Redesigning a minibinder for a DUF1826 domain-containing protein

The binder covered a surface centred on a strand near the N-terminus of its target, a DUF1826 domain-containing protein from Rhodobacterales. The first strand of the 75-residue minibinder paired with this target strand through backbone hydrogen bonds, while its two helices rested on the surrounding strands, loops and a short helix. All structures and binding outcomes described here were computed, and none was measured in an experiment.

Target sequence: MLDLPRIATAMNASPDPRVLLTLGAEGVSLALWQRGLPDGLAAWLDGLPLEQLPRMRRTLPSAKVADAVRAACREAGATECADALAEEVATIARQATMALAAPMLEVRLSVSAGQPCPKWHVDAVPGRVLCTLRGPGTEFGPMDANGGAQSVHHMARGSVGAFRGALWPGRDLAGIVHRSPPATDGAPRLLLVIDPVDDLGAC

Starting binder sequence: MADLDELLERSGADYVFLLPFGGARMLVYVRPDDDDEWDVEIESDARSEEQAEYFRRILANILPPLPFEFPIRVR

Each candidate was made from the best design so far, called the parent, and compared with it.

The first candidate, Y15S+F17I, was expected to reduce affinity sharply. In the parent, binder Tyr15 lay against target Ser14, Asp16 and Val19 and hydrogen-bonded to Asp16, while binder Phe17 rested on target Asn12. The candidate could not be placed reliably on the target. Removing both rings may have stripped packing from the paired strands, but their effects could not be separated.

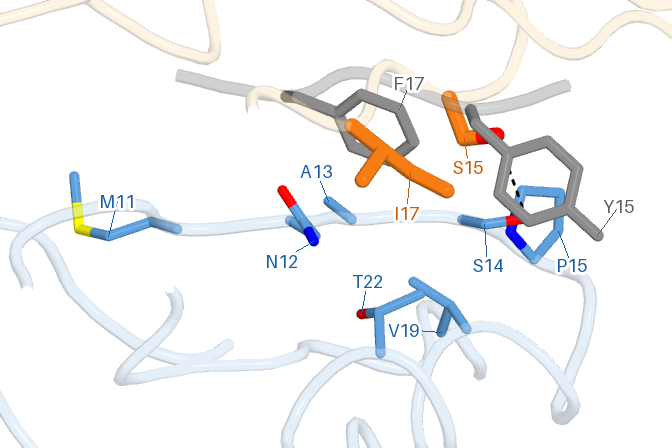
Y15S+F17I near target Asn12, Ser14 and Val19, with old side chains in gray, new ones in orange and target residues in blue. In every panel, a dashed line is a polar contact in that particular model; the discussion ignores those that don't recur across predictions.

With D5I+P20K, predicted affinity fell. Binder Asp5, in the first helix, had touched target Gln34. Binder Pro20 had made a backbone hydrogen bond to target Thr9 and nestled against Thr9, Met11 and Pro142. No dependable complex emerged. A long, charged lysine may suit that largely nonpolar spot poorly, and isoleucine offers the target's glutamine no polar partner.

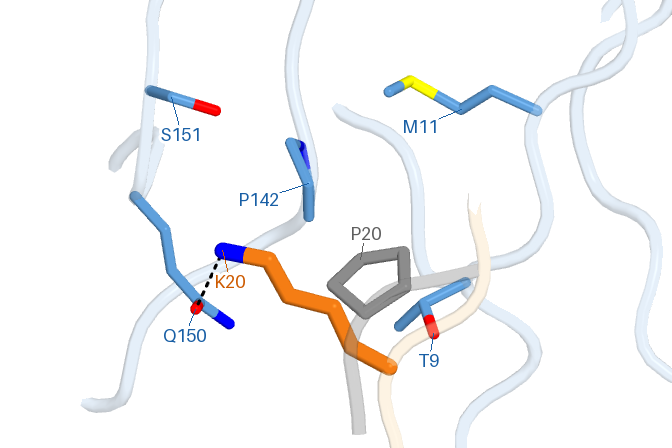
P20K beside target Thr9, Met11 and Pro142.

Y15N+P67E brought a large drop in expected affinity. It removed the binder's Tyr15 ring along with Pro67, a loop residue that had leaned on target Arg18. A glutamate might in principle pair with that arginine, but the binder's position was too uncertain to show any such contact.

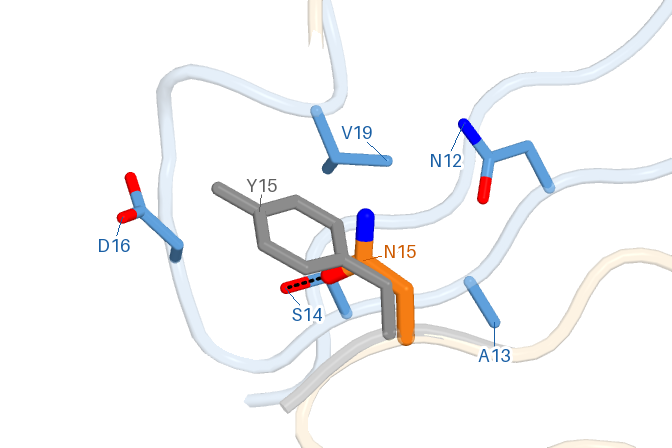
Y15N with target Ser14, Asp16 and Val19.

The single change L66G was expected to reduce affinity. Binder Leu66, in the loop after the second helix, had covered target Thr22, and the candidate had no well-defined binding mode. Glycine probably both gave up this packing and made the loop more flexible.

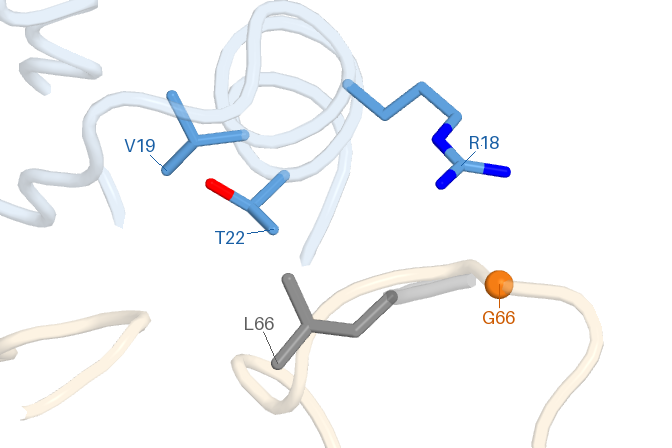
L66G laid onto the parent's pose, near target Arg18, Val19 and Thr22.

For Y15H+L18I, modelled binding was much weaker. Binder Leu18 had paired its backbone with target Met11 and also packed against that residue. The new contacts could not be established. Histidine is smaller and more polar than tyrosine, and isoleucine branches closer to the backbone than leucine, so either could have spoiled the fit along the strand.

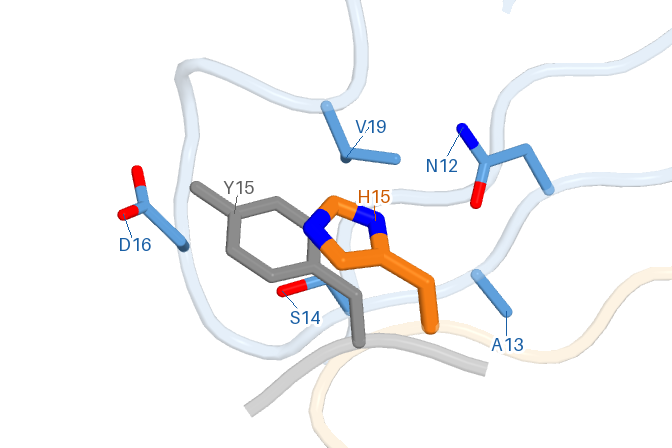
Y15H next to target Ser14, Asp16 and Val19.

D3L+E9A+Y15L was expected to reduce affinity greatly. Binder Asp3 had only grazed target Val152, His153 and His154, and binder Glu9 had no lasting contact, which left Tyr15 as the main interface residue replaced. Again no trustworthy pose was found. Serine, asparagine, histidine and leucine at this position had all accompanied large predicted losses, suggesting a need for the large aromatic ring, although none was tried alone.

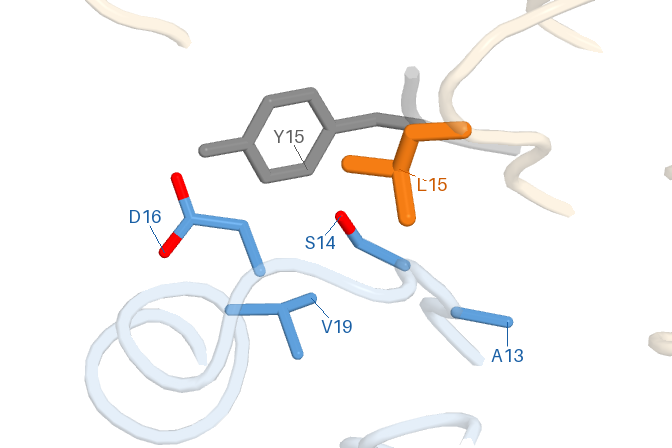
Y15L overlaid on the parent's pose, with target Ser14, Asp16 and Val19.

D5E was expected to enhance affinity greatly, and it became the parent. Where binder Asp5 had simply touched target Gln34, Glu5 lay against target Leu32 and Gln34 and hydrogen-bonded to Gln34, Ser159 and the backbone of Ala156. Nearby, binder Asp3 gained packing against target His153 and hydrogen bonds to His154. The charge was unchanged, so the likely cause was reach: one extra methylene let the carboxylate meet these polar groups and may have settled the start of the helix.

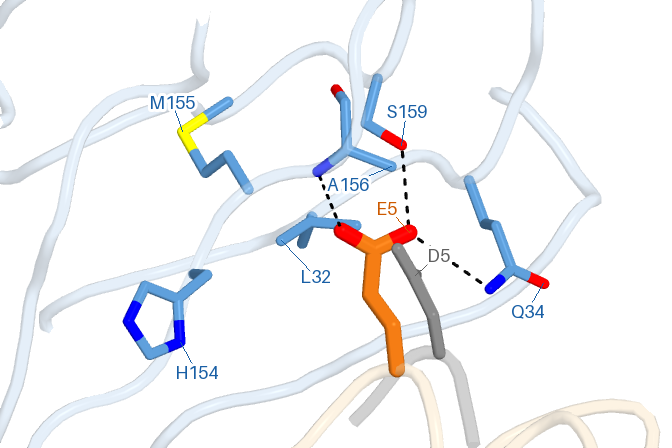
D5E among target Leu32, Gln34, Ala156 and Ser159.

L19I+I58T raised predicted affinity, and both changes were carried forward. Binder Ile19 kept the leucine's contact with target Ala10 but not with Thr9. In the second helix, binder Thr58 sat against target Gly27, whereas Ile58 had met Glu26. Binder Tyr54 gained hydrogen bonds to target Thr9 and to the backbones of Ile7 and Thr9. Meanwhile, binder Tyr15 stopped packing against target Asp16, and binder Asn61 lost a hydrogen bond to target Glu26. The new side chains may have let the helix seat better, but neither could be credited alone.

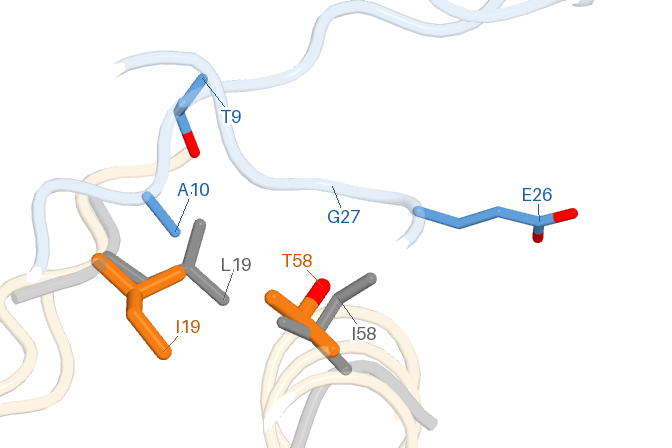
L19I+I58T with target Thr9, Ala10, Glu26 and Gly27.

D14S+N61H left expected affinity about the same and was not kept. Binder Ser14 retained the hydrogen bond to target Ser14, which ran through the backbone and so needed no aspartate. Binder His61, like the asparagine, touched and hydrogen-bonded to target Glu26. Binder Tyr54 picked up contact with target Arg6, while the bond from binder Tyr15 to target Asp16 disappeared.

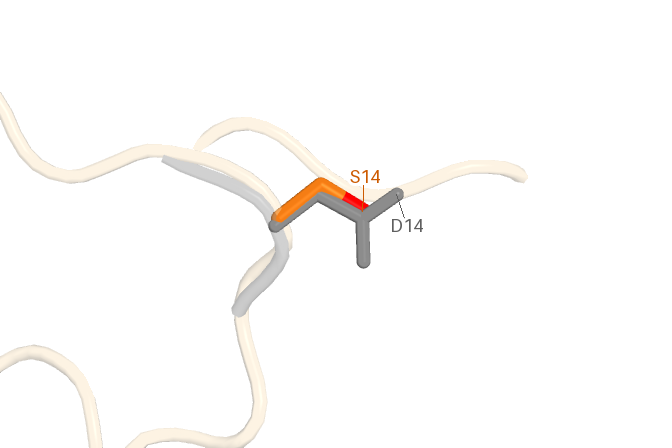
D14S, with no target residue near enough to draw.

A steep loss of affinity was predicted for E5D+V16R. The binder shifted, its shortened Asp5 held no stable contact, and its Asp3 let go of target His153 and His154. Binder Arg16 kept the valine's backbone pairing with target Ala13 and added a hydrogen bond to Gln34. Undoing the glutamate could plausibly explain the loss, though the bulky arginine may have contributed.

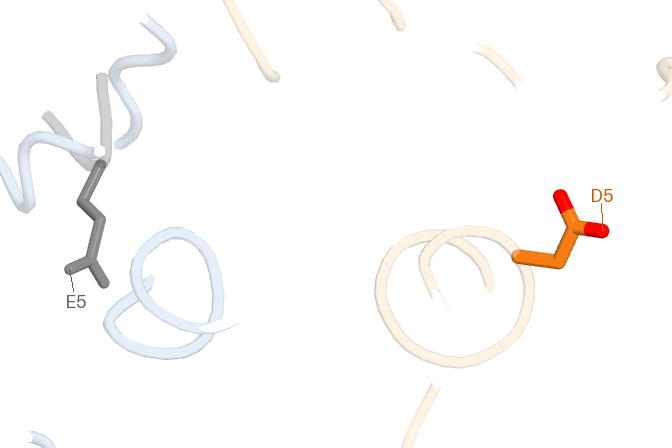
E5D with the parent laid onto the new pose and no target residue close enough to show.

R25H made essentially no difference to expected affinity, and the parent stayed. Neither side chain at this position in the binder's second strand engaged the target. The hydrogen bond from binder Tyr15 to target Asp16 vanished again, suggesting that the tyrosine mattered more for its packing than for that bond.

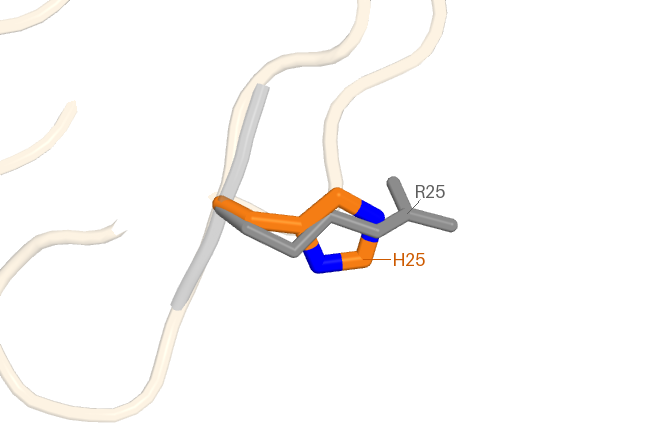
R25H, without any target residue in drawing range.

L4Y+L18M+T58L was expected to reduce affinity severely. Binder Leu4 had sat in a hydrophobic patch formed by target Met11, Ala13, Leu32 and Phe140, with binder Leu18 against the same methionine. Binder Thr58 had rested on target Gly27. The candidate found no convincing placement. Tyrosine may have crowded the patch, but the other two changes could also have been responsible.

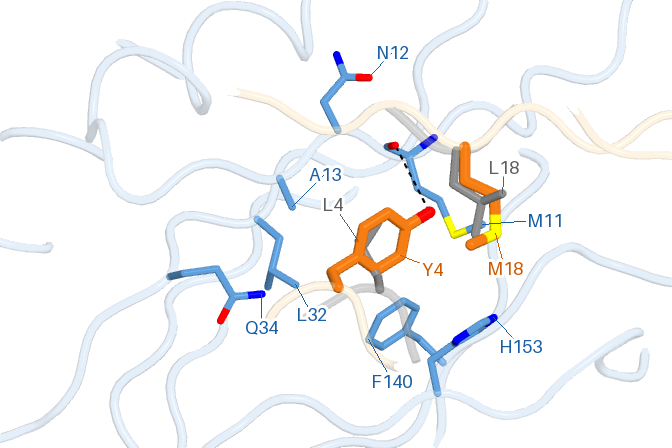
L4Y+L18M by target Met11, Ala13, Leu32 and Phe140.

Predicted affinity held steady with D33N, which was not adopted on its own. Neither aspartate nor asparagine at this site in the binder's second strand made a persistent contact with the target.

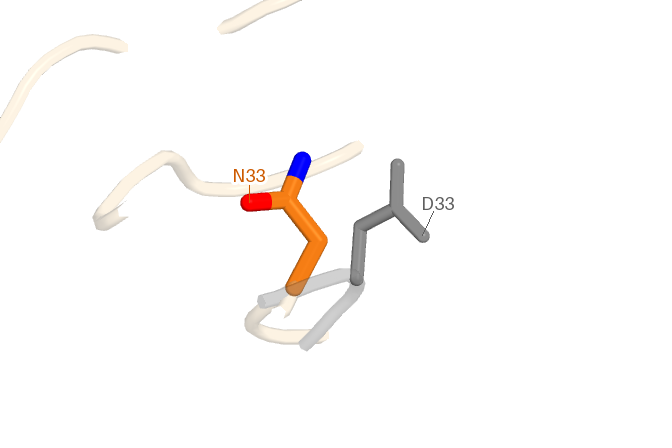
D33N, with no target residue close enough to appear.

The combination D33N+Y54H+P65A was expected to enhance affinity and became the parent. Binder His54 kept a hydrogen bond to target Thr9 but lost the tyrosine's bonds to the target backbone. Binder Ala65 packed against target Thr22, where Pro65 had only brushed Leu21, and binder Ile62 lost contact with target Asn12. Binder Asn33 remained off the interface and had been neutral alone, so the gain probably came from one or both of the others. Alanine may have suited the end of the helix better than proline.

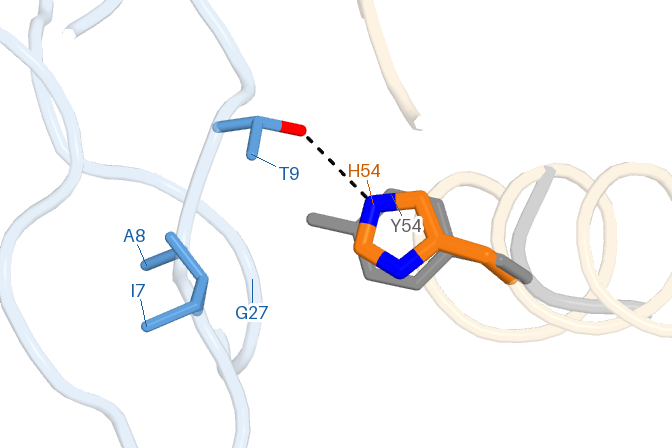
Y54H near target Ile7, Thr9 and Gly27.

D14S+H54V was predicted to bind about as well as the parent and was set aside. Binder Ser14 again preserved the backbone bond to target Ser14. Binder Val54 lost the histidine's bond to target Thr9 and formed nothing steady in its place, which implied that this bond contributed little.

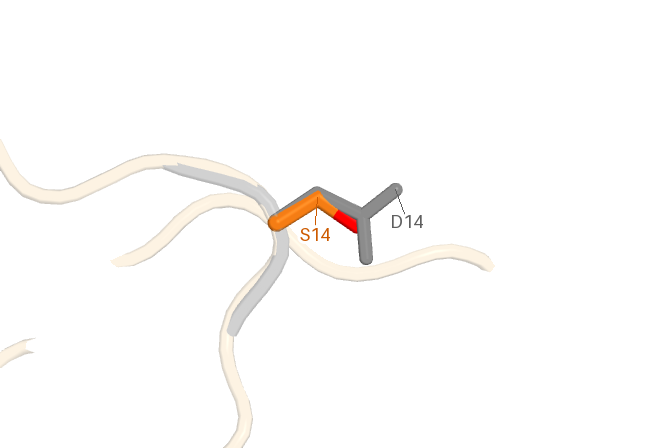
D14S, shown with no target residue in range.

After F68D, expected affinity was about unchanged, so the parent was retained. Neither residue at this binder loop position held onto the target. Binder Leu66 lost its contact with target Thr22 at no evident cost, hinting that the earlier glycine had done more than remove that packing.

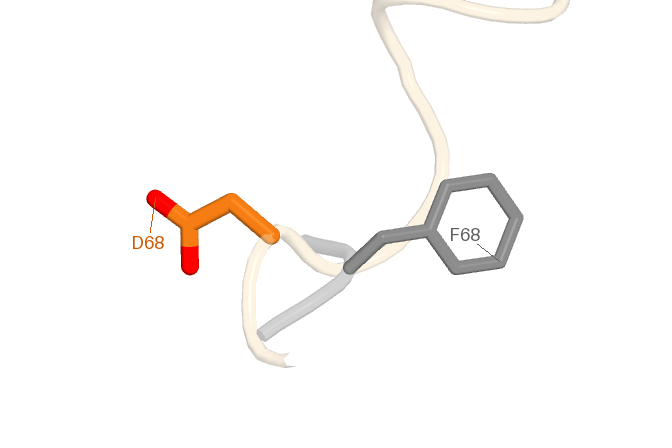
F68D, with no target residue near enough to include.

E41D had no appreciable effect on predicted affinity and was dropped. In the binder's third strand, neither acid made regular contact with the target. The same difference in length that mattered at binder position 5 apparently had nothing to act on here.

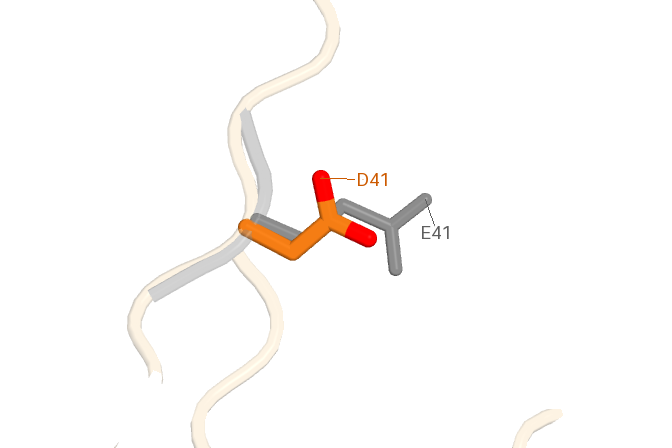
E41D, with no target residue within drawing distance.

With F21K, modelled affinity stayed roughly level, and the change was not kept. Binder Phe21 had only skimmed target Thr9, and Lys21 made no lasting contact. Binder Pro20 lost its packing against target Met11, and binder His54 its bond to target Thr9, both apparently tolerable losses.

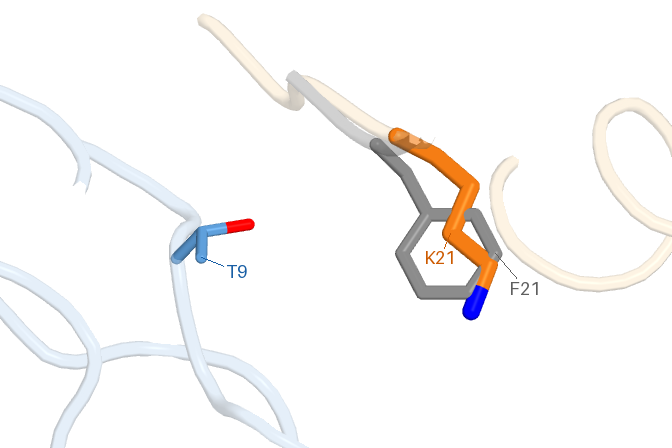
F21K beside target Thr9.

The best design overall carried D5E+L19I+D33N+Y54H+I58T+P65A. It was expected to bind far more strongly than the starting design, and its interface was predicted with confidence.

Final binder sequence: MADLEELLERSGADYVFLIPFGGARMLVYVRPNDDDEWDVEIESDARSEEQAEHFRRTLANILPALPFEFPIRVR

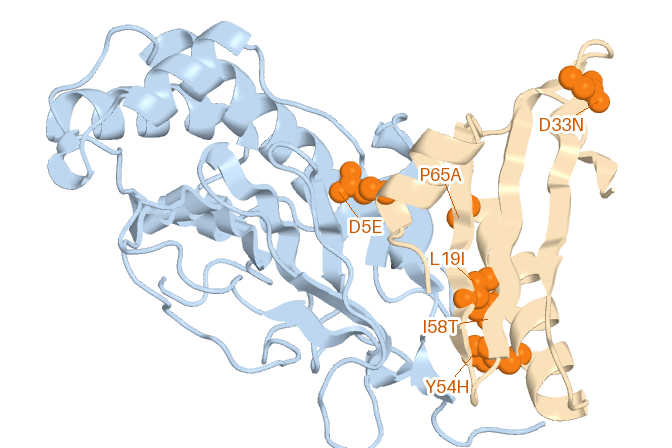
The whole final complex, with the target in pale blue, the binder in pale orange and side chains that differ from the start as orange spheres.

Taken together, the predictions favored a binder strand that paired with target Ala13 and Met11 through the backbones of its Val16 and Leu18. Along it, they favored keeping the aromatic Tyr15 over target Ser14 and Val19, and the compact Pro20 by target Thr9 and Pro142. The clearest preference was for glutamate at binder position 5, long enough to hydrogen-bond to target Gln34, Ala156 and Ser159, next to an aliphatic binder Leu4 in the patch around target Leu32 and Phe140. Binder Ile19 on target Ala10, and the small binder residues Thr58 and Ala65 against target Gly27 and Thr22, were favored as parts of combinations.

The predictions argued against aspartate at binder position 5 and glycine at 66. On evidence from combined changes only, they also argued against replacing binder Tyr15, Leu18 or Pro20, or enlarging Leu4. Binder positions 14, 21, 25, 33, 41, 54, 61 and 68 tolerated the substitutions tried with little or no predicted cost.